Antibody replacements against a stress-response A/B barrel protein

The target is a bacterial stress-response A/B barrel domain-containing protein. The antibody's site on it is a mostly helical surface, together with an adjoining loop and strand.

Target sequence: MFRHVVMFTWTEDATEDQKAEVATRLRELPAVIGQLRDYVVGADAGINEGNFDFAVVADFDSPEDYLVYRDHPTHRAVIAEFIAPIVASRAAVQYAF

Starting antibody Fv: VH: QVQLQQSGPELEKPGASVKISCKASGYTFTTGIMNWVKQSHGKSLEWIGLILTRYGDTSYNQKFRGKATLTVDKSSSTAYMDLLSLTSEDSAVYFCARYESATHALDYWGSGTPVTVSS VL: DIELTQSPAIMSASPGEKVTMTCSASSSVSYFHWYQQKSGTSPKRWIYDTSKLASGVPGRFSGSGSGNSYSLTISSVEAEDDATYYCQQFYNALSTFGSGTKVEIK

Predicted starting complex, target first:
């Protein structure tokens, strides 16, 4: 199993509707990207100061399957249309488990 | 209220093609995924495939590749399914159903379009 | 391709009886749901994400399962439960339905 974890912070002018749209569009990807074994996204709960704003946890059978997701045209379109306009920072880690 | 209004019954001959429509209302069409399901008389449901209404990206049951083609017209909030090279085995009721991305379930269904293929 | 095998194909019950139907997947699935269909109507979402009741579904219905084995239980059937129940799964961008369990209320 291979896990890809990415976190974002949003720009200060990002609206609640824009943030919700990101979650909705990402949750559609398992319908057309069969390599996604498990795919969980969500906004930070707001309990602790200093957290990132949003997380994606994506599980694959292999790093090769992650590359299909990374390069998938629909995934890239979601990034360009909904994430890129409101993202302030990004951090990511990937590991086998 | 979410509604999926499907086109009326079709009567066709073997070898013909048919195009079935599913007009969506009561939600933003480009925020959804449309599924298509076949139900033969007295038989189980068969999943045909789905289309992301915003991007046009599709996923098909292998059994229906080359048989069914899914398209959308975003300006009319309408999903389409073309059935090609009809045989008597294509006689069924065809449903469109909206896929809810949060649950991955089909939360709203059209009333169905009967297709009858006879010689 | 993941096959879903529903059992039984047909069952009869009297009002007040407990009924349980099963759906077995040929391998583990990611998302699993149940639909109710009454004669001459479209299917309705009934139980989603294994055990969550759709809006308006009576509390006498419950769903359970994990991996490749799932069940739907009606704790005390009523006449309005006369219908066919279909299981459905999503895995790997593909979906399948079970063959259905027809419940006939006497």
């Amino acid at each position: 199993m291979f896990r890809h974890v990415v976190m974002f912070t949003w720009t200060e002018d990002a609206t609640e509707d824009q943030k919700a749209e990101v979650a909705t569009r990402l949750r559609e990807l398992p319908a057309v990207i069969g390599q996604l074994r498990d795919y969980v996204v969500g906004a930070d709960a707001g309990i602790n100061e200093g957290n990132f704003d949003f997380a994606v946890v994506a599980d694959f059978d292999s790093p090769e399957d992650y590359l299909v997701y990374r390069d998938h045209p629909t995934h890239r379109a979601v990034i360009a249309e909904f994430i890129a306009p409101i993202v302030a920072s990004r951090a990511a880690v990937q590991y086998a488990f | 209220q979410v509604q999926l209004q499907q086109s009326g019954p079709e009567l066709e001959k073997p070898g013909a093609s048919v195009k079935i429509s599913c007009k969506a209302s009561g939600y933003t069409f480009t925020t959804g995924i449309m599924n298509w399901v076949k139900q033969s008389h007295g038989k189980s449901l068969e999943w045909i495939g789905l289309i992301l209404t915003r991007y046009g990206d599709t996923s098909y049951n292998q059994k229906f590749r080359g048989k069914a083609t899914l398209t959308v017209d975003k300006s009319s909030s309408t999903a389409y399914m073309d059935l090609l090279s009809l045989t008597s085995e294509d006689s069924a009721v065809y449903f469109c159903a909206r896929y809810e991305s949060a649950t991955h379930a089909l939360d709203y269904w059209g009333s169905g379009t009967p297709v009858t293929v006879s010689s | 391709d993941i096959e879903l095998t529903q059992s039984p194909a047909i069952m009869s019950a009297s009002p007040g009886e407990k009924v349980t139907m099963t759906c077995s997947a040929s391998s583990s699935v990611s998302y699993f749901h149940w639909y109710q269909q009454k004669s001459g109507t479209s299917p309705k979402r009934w139980i989603y994400d294994t055990s969550k009741l759709a809006s308006g579904v009576p509390g006498r219905f419950s769903g359970s399962g994990s991996g490749n084995s799932y069940s739907l239980t009606i704790s005390s059937v009523e006449a309005e439960d006369d219908a066919t129940y279909y299981c459905q799964q999503f895995y790997n961008a593909l979906s399948t339905f079970g063959s259905g369990t027809k419940v006939e209320i006497k």

Residues are numbered sequentially along each chain, and antibody residues are marked heavy or light. One side of the target site runs from Arg25 through Ala31 and Val32 to Gly34 and Arg37, and the other is a helix bearing Thr74, Ala77, Val78, Glu81 and Phe82. All structures and outcomes here are computed predictions, and real binding may differ. Each mutant is compared with the parent sequence, meaning the best design up to that point.

What does light Tyr91Trp, in CDR-L3, do? Computed binding stays about the same, and the parent sequence is kept. The tyrosine lies against target Arg37 and hydrogen bonds to it. Tryptophan preserves the contact without the bond, suggesting that this bond adds little.

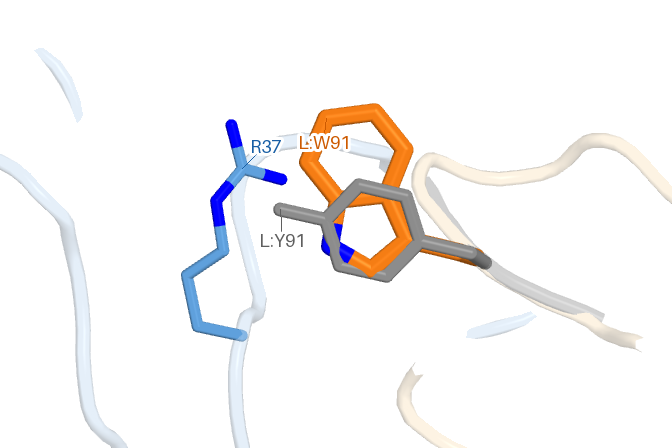
Light Tyr91Trp beside target Arg37, with the old side chain gray, the new one orange and target residues blue. Each close-up shows one of several predicted models, with close polar atoms joined by dashes; a bond that most other predictions lack is treated as absent in the text.

How does heavy Tyr55Ser, in CDR-H2, fare? The mutant ranks lower and is set aside. The tyrosine rests on target Thr74, Ala77, Val78 and Glu81 and hydrogen bonds to Glu81. Serine makes no lasting contact, probably because it is too short to reach this helix.

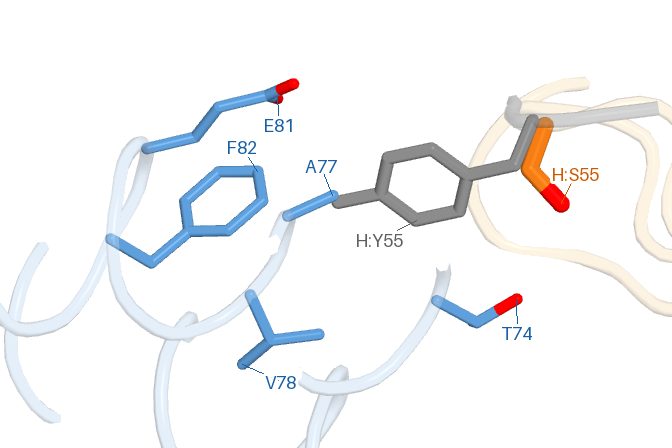
Heavy Tyr55Ser with target Thr74, Ala77, Val78, Glu81 and Phe82.

What follows from heavy Ser101His, in CDR-H3? It is strongly disfavored by the calculation and is dropped. Serine fits against target Arg27 and Glu28, where an imidazole ring may lack room. The mutant cannot be placed reliably on the target, so crowding is only an inference.

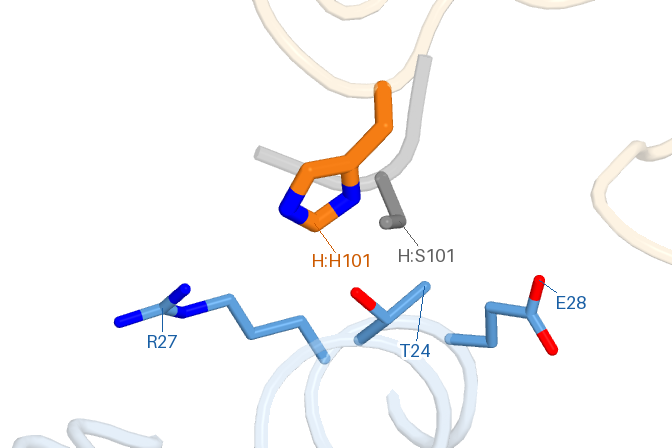
Heavy Ser101His with target Thr24, Arg27 and Glu28.

How does heavy Leu50Lys, in CDR-H2, compare? It is predicted to bind far worse, so leucine stays. Leucine meets the small, nonpolar target Ala31, while the lysine mutant yields no dependable complex. Burying a charge without a partner is a plausible cost.

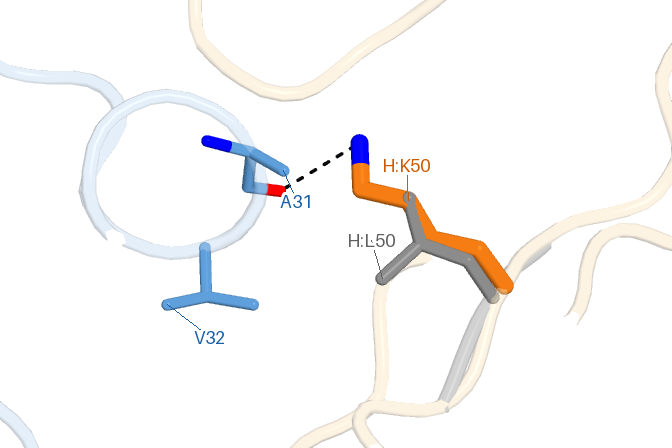
Heavy Leu50Lys with target Ala31 and Val32.

What is the effect of heavy Thr58Met, also in CDR-H2? The ranking hardly moves, and the replacement is not kept. Either side chain only grazes target Val32. Light Ser30 gains a hydrogen bond to the backbone of target Arg37, with no evident benefit.

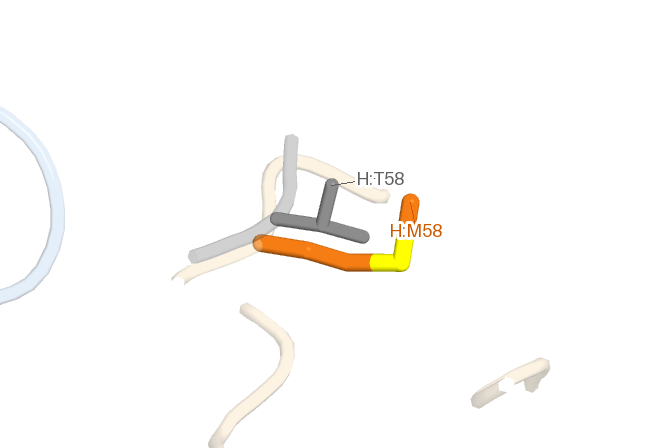
Heavy Thr58Met, with no target residue near enough to be drawn.

Where does heavy Tyr99Trp, in CDR-H3, rank? It is about level with the parent sequence, which stands. Tryptophan retains the contact with target Ala31 and adds Glu28, while heavy Ser101 loses its contact with that glutamate, so the changes may offset each other. The bond from light Ser30 to the target Arg37 backbone appears here too.

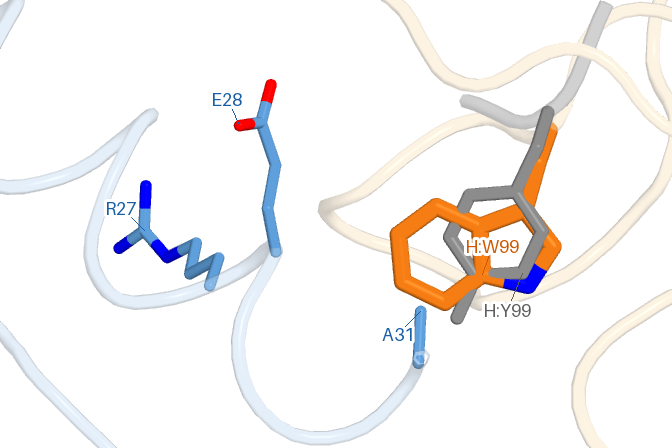
Heavy Tyr99Trp with target Arg27, Glu28 and Ala31.

What happens with light Tyr91Phe? Predicted binding is essentially unchanged, and the mutant is not carried forward. Phenylalanine lacks the hydroxyl and keeps neither the hydrogen bond nor steady contact with target Arg37. Both interactions therefore seem dispensable.

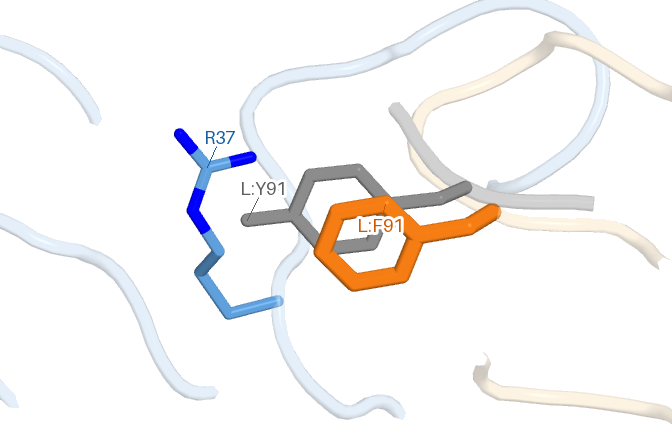
Light Tyr91Phe with target Arg37.

How does light Tyr91Gln fare? Computed binding goes up, and this mutant becomes the parent sequence. The flexible, polar glutamine only brushes target Arg37, giving up the tyrosine's bond. Elsewhere, light Asn92 gains a hydrogen bond to the backbone of target Gly34, and heavy Arg54 no longer sits close to the like charge of target Arg25. The gain may come from these indirect shifts, since losing the Arg37 contact did nothing for phenylalanine.

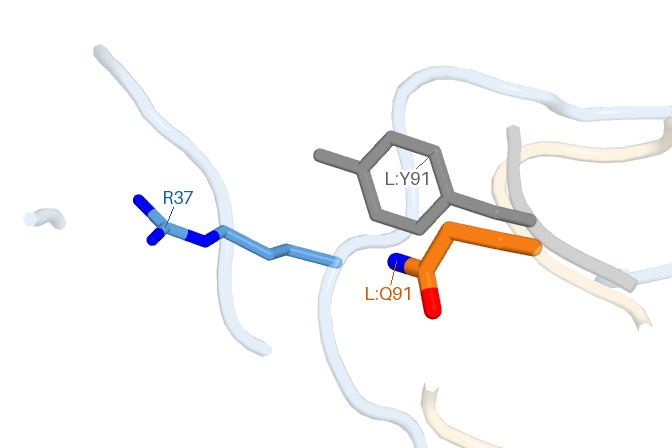
Light Tyr91Gln with target Arg37.

What does heavy Tyr55Thr do? The mutant is less likely to bind, by the model, and tyrosine is retained. Threonine loses the contacts with target Thr74, Ala77 and Val78 and the bond to Glu81. Heavy Arg54 again nears target Arg25, and new light chain hydrogen bonds to target Asp38 and Tyr39 do not make up the deficit. As with serine, a hydroxyl on a short side chain seems no substitute for the ring's reach.

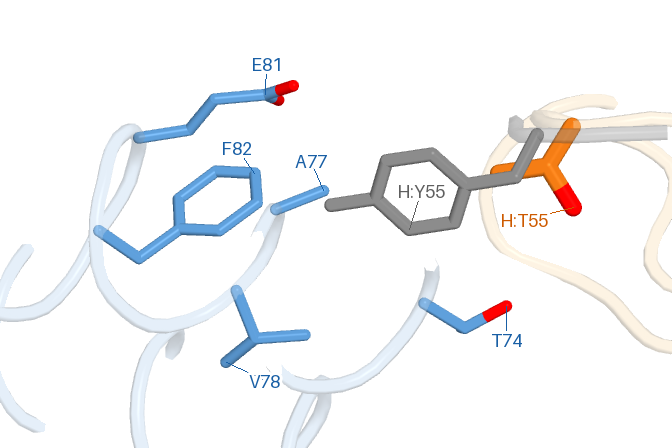
Heavy Tyr55Thr with target Thr74, Ala77, Val78, Glu81 and Phe82.

How does light Ala93Trp, in CDR-L3, compare? It ranks lower and is discarded. Alanine sits against target Val32, whereas tryptophan meets Glu28, Pro30 and Ala31. Heavy Ser59 gains a bond to the target Ala31 backbone, but heavy Thr31, Tyr99 and Ser101 lose contacts with target Arg25, Ala31 and Arg27, respectively. The large ring appears to shift the antibody on its site.

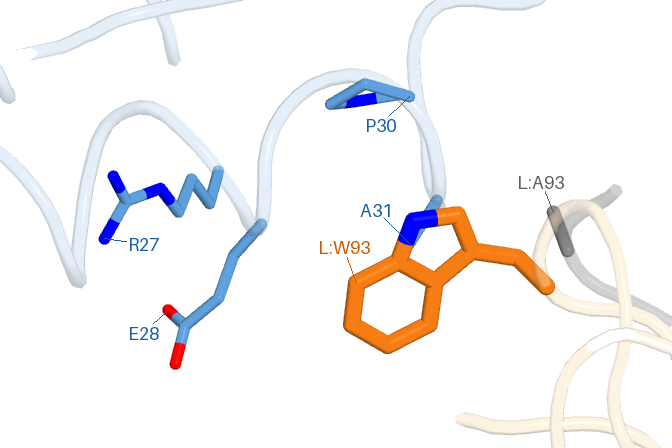
Light Ala93Trp, with the old binder laid onto the new pose, beside target Arg27, Glu28, Pro30 and Ala31.

What comes of heavy Ser59Phe, in CDR-H2? Computed binding goes down sharply, and serine stays. Serine makes only glancing contact with target Ala31, and the mutant has no trustworthy modelled arrangement. There may be too little space here for a phenyl ring.

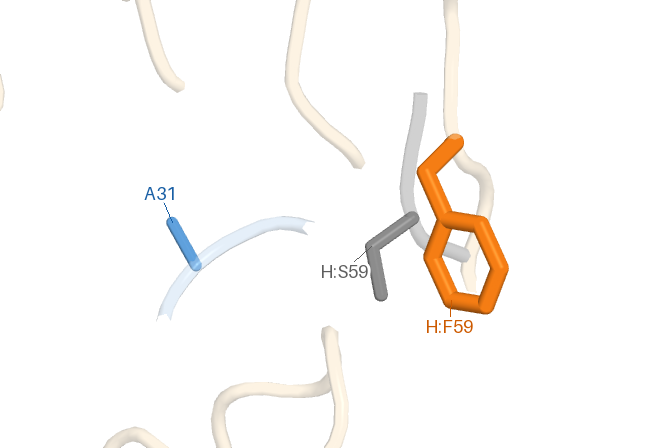
Heavy Ser59Phe with target Ala31.

Where does heavy Leu50Val rank? It roughly ties with the parent sequence, which is kept. The shorter valine has only faint contact with target Ala31, and heavy Thr31 loses its contact with target Arg25. Taken with the lysine mutant, this suggests that nonpolar character matters more here than exact size.

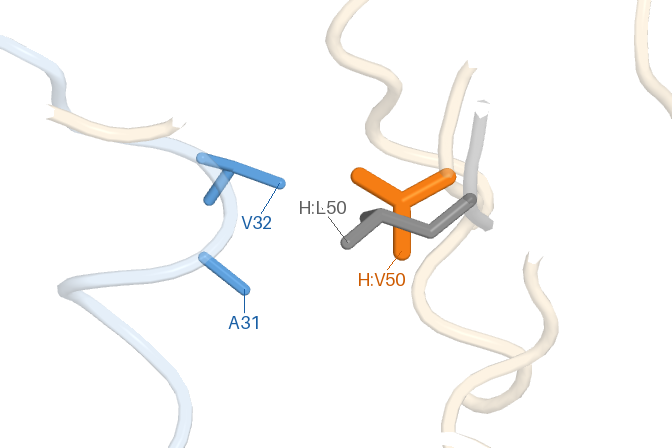
Heavy Leu50Val with target Ala31 and Val32.

What follows from heavy Arg54Tyr, in CDR-H2? The mutant is predicted to bind far better and becomes the parent sequence. Arginine forms a salt bridge with target Glu81 and touches Phe82. Tyrosine hydrogen bonds to Glu81 and lies against target Arg25, Glu81 and Phe82. Heavy Leu52 also gains contact with target Glu28, while heavy Ser101 loses it and heavy Thr31 leaves target Arg25. A neutral aromatic ring probably suits this mixed patch because it can engage the glutamate without bringing positive charge near the target's arginine.

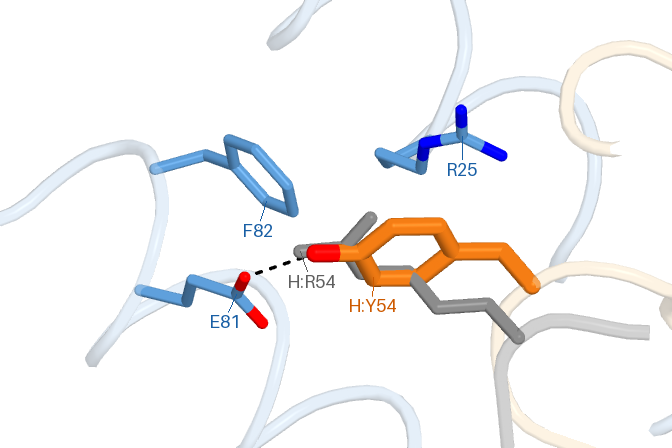
Heavy Arg54Tyr with target Arg25, Glu81 and Phe82.

What is the effect of light Phe90Leu, in CDR-L3? The calculation disfavors it, so phenylalanine remains. The ring lightly touches target Pro30 and Ala31, and leucine has no persistent contact. Such a small loss does not readily explain the result, though the ring may help support its loop.

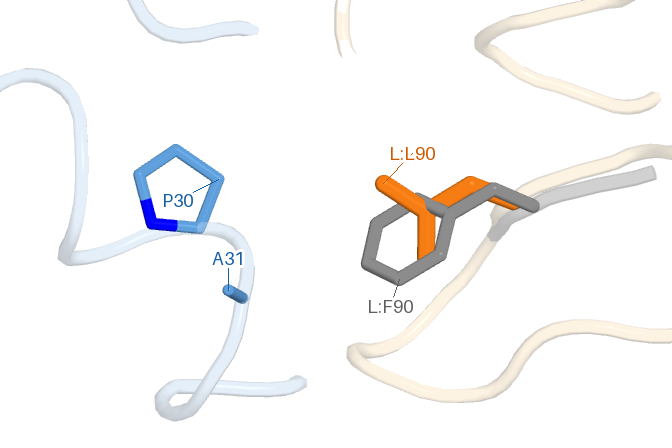
Light Phe90Leu with target Pro30 and Ala31.

How does heavy Asp57Leu, in CDR-H2, fare? It ranks far lower and is dropped. Aspartate contacts target Val32 and hydrogen bonds to Thr74, while leucine touches both but cannot form the bond. Heavy Tyr55 also loses its contacts with target Ala77 and Val78 and its bond to Glu81. The aspartate may therefore hold this loop in position against the helix.

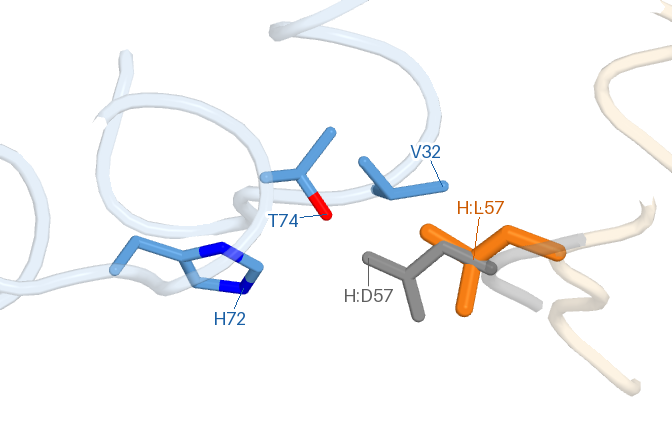
Heavy Asp57Leu with target Val32, His72 and Thr74.

What happens with light Asn92Gly, in CDR-L3? Computed binding holds about steady, and the parent sequence is unchanged. Asparagine rests against target Gly34 and bonds to its backbone, while glycine scarcely reaches it. That bond seems unnecessary in this parent, which cautions against crediting it alone for the effect of light Tyr91Gln.

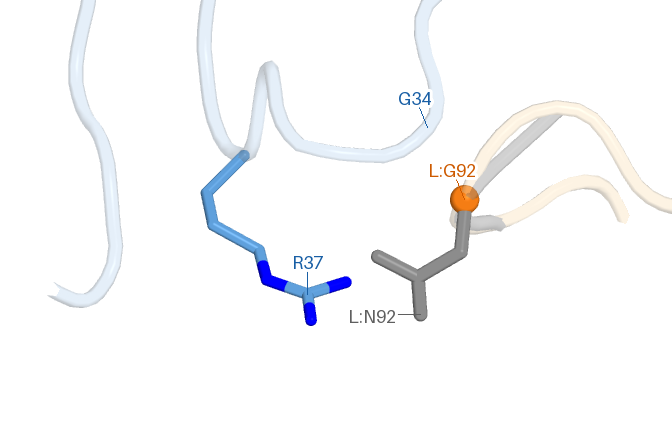
Light Asn92Gly with target Gly34 and Arg37.

What does heavy Ser59Thr do? The calculation has no clear preference, and serine is kept. Serine skims target Ala31 and Val32, and threonine hydrogen bonds to the Ala31 backbone. The position seems to accept an extra methyl group far more easily than a ring, but the added bond brings no clear gain.

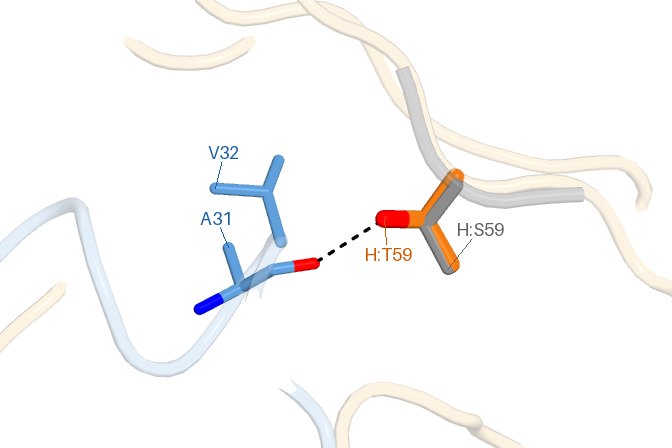
Heavy Ser59Thr with target Ala31 and Val32.

How does light Ala93Trp compare now that the parent sequence carries heavy Tyr54? By the model it is far less likely to bind, and alanine stays. Alanine still touches target Val32, while the mutant cannot be positioned with confidence. Losses in both backgrounds suggest that tryptophan is too bulky here.

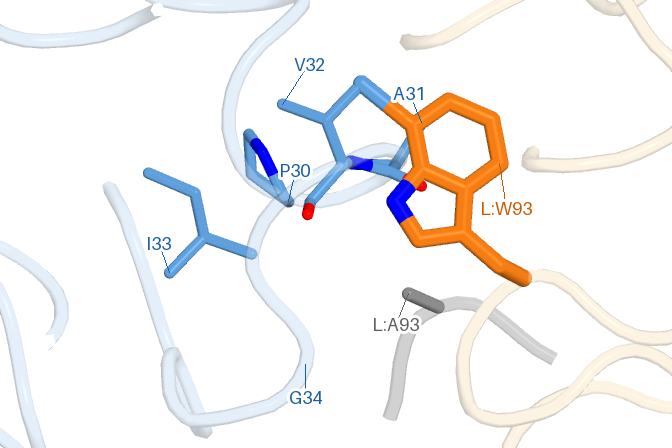
Light Ala93Trp with target Pro30, Ala31, Val32, Ile33 and Gly34.

The best design overall carries light Tyr91Gln and heavy Arg54Tyr. It ranks far higher than the start, and its interface is predicted with confidence.

Final sequence: VH: QVQLQQSGPELEKPGASVKISCKASGYTFTTGIMNWVKQSHGKSLEWIGLILTYYGDTSYNQKFRGKATLTVDKSSSTAYMDLLSLTSEDSAVYFCARYESATHALDYWGSGTPVTVSS VL: DIELTQSPAIMSASPGEKVTMTCSASSSVSYFHWYQQKSGTSPKRWIYDTSKLASGVPGRFSGSGSGNSYSLTISSVEAEDDATYYCQQFQNALSTFGSGTKVEIK

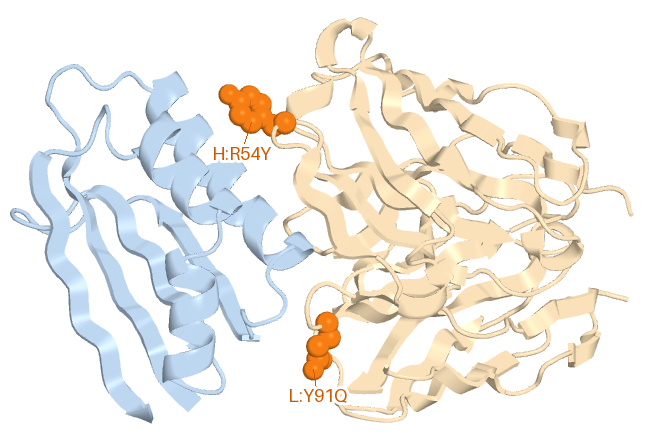
The whole final complex, with the target pale blue, the binder pale orange and the side chains that differ from the start as orange spheres.

The predictions favor an interface carried largely by CDR-H2. They prefer tyrosine to arginine at heavy 54, against target Arg25, Glu81 and Phe82. They also favor tyrosine at heavy 55, reaching along the target helix to Glu81, and aspartate at heavy 57, bonded to target Thr74. Around target Ala31 and Val32, they favor a nonpolar leucine or valine at heavy 50 and a small alanine at light 93, and accept tyrosine or tryptophan at heavy 99. Heavy Thr30, Ile33 and Leu52 also contact the target, but their preferences are untested.

At the edge of the site, the calculation prefers glutamine to the aromatic residues at light 91 and phenylalanine to leucine at light 90, while light 92 tolerates glycine. The replacements to avoid, by these predictions, are bulky rings at heavy 59, heavy 101 and light 93, lysine at heavy 50, short side chains at heavy 55, and leucine in place of the hydrogen-bonding aspartate at heavy 57.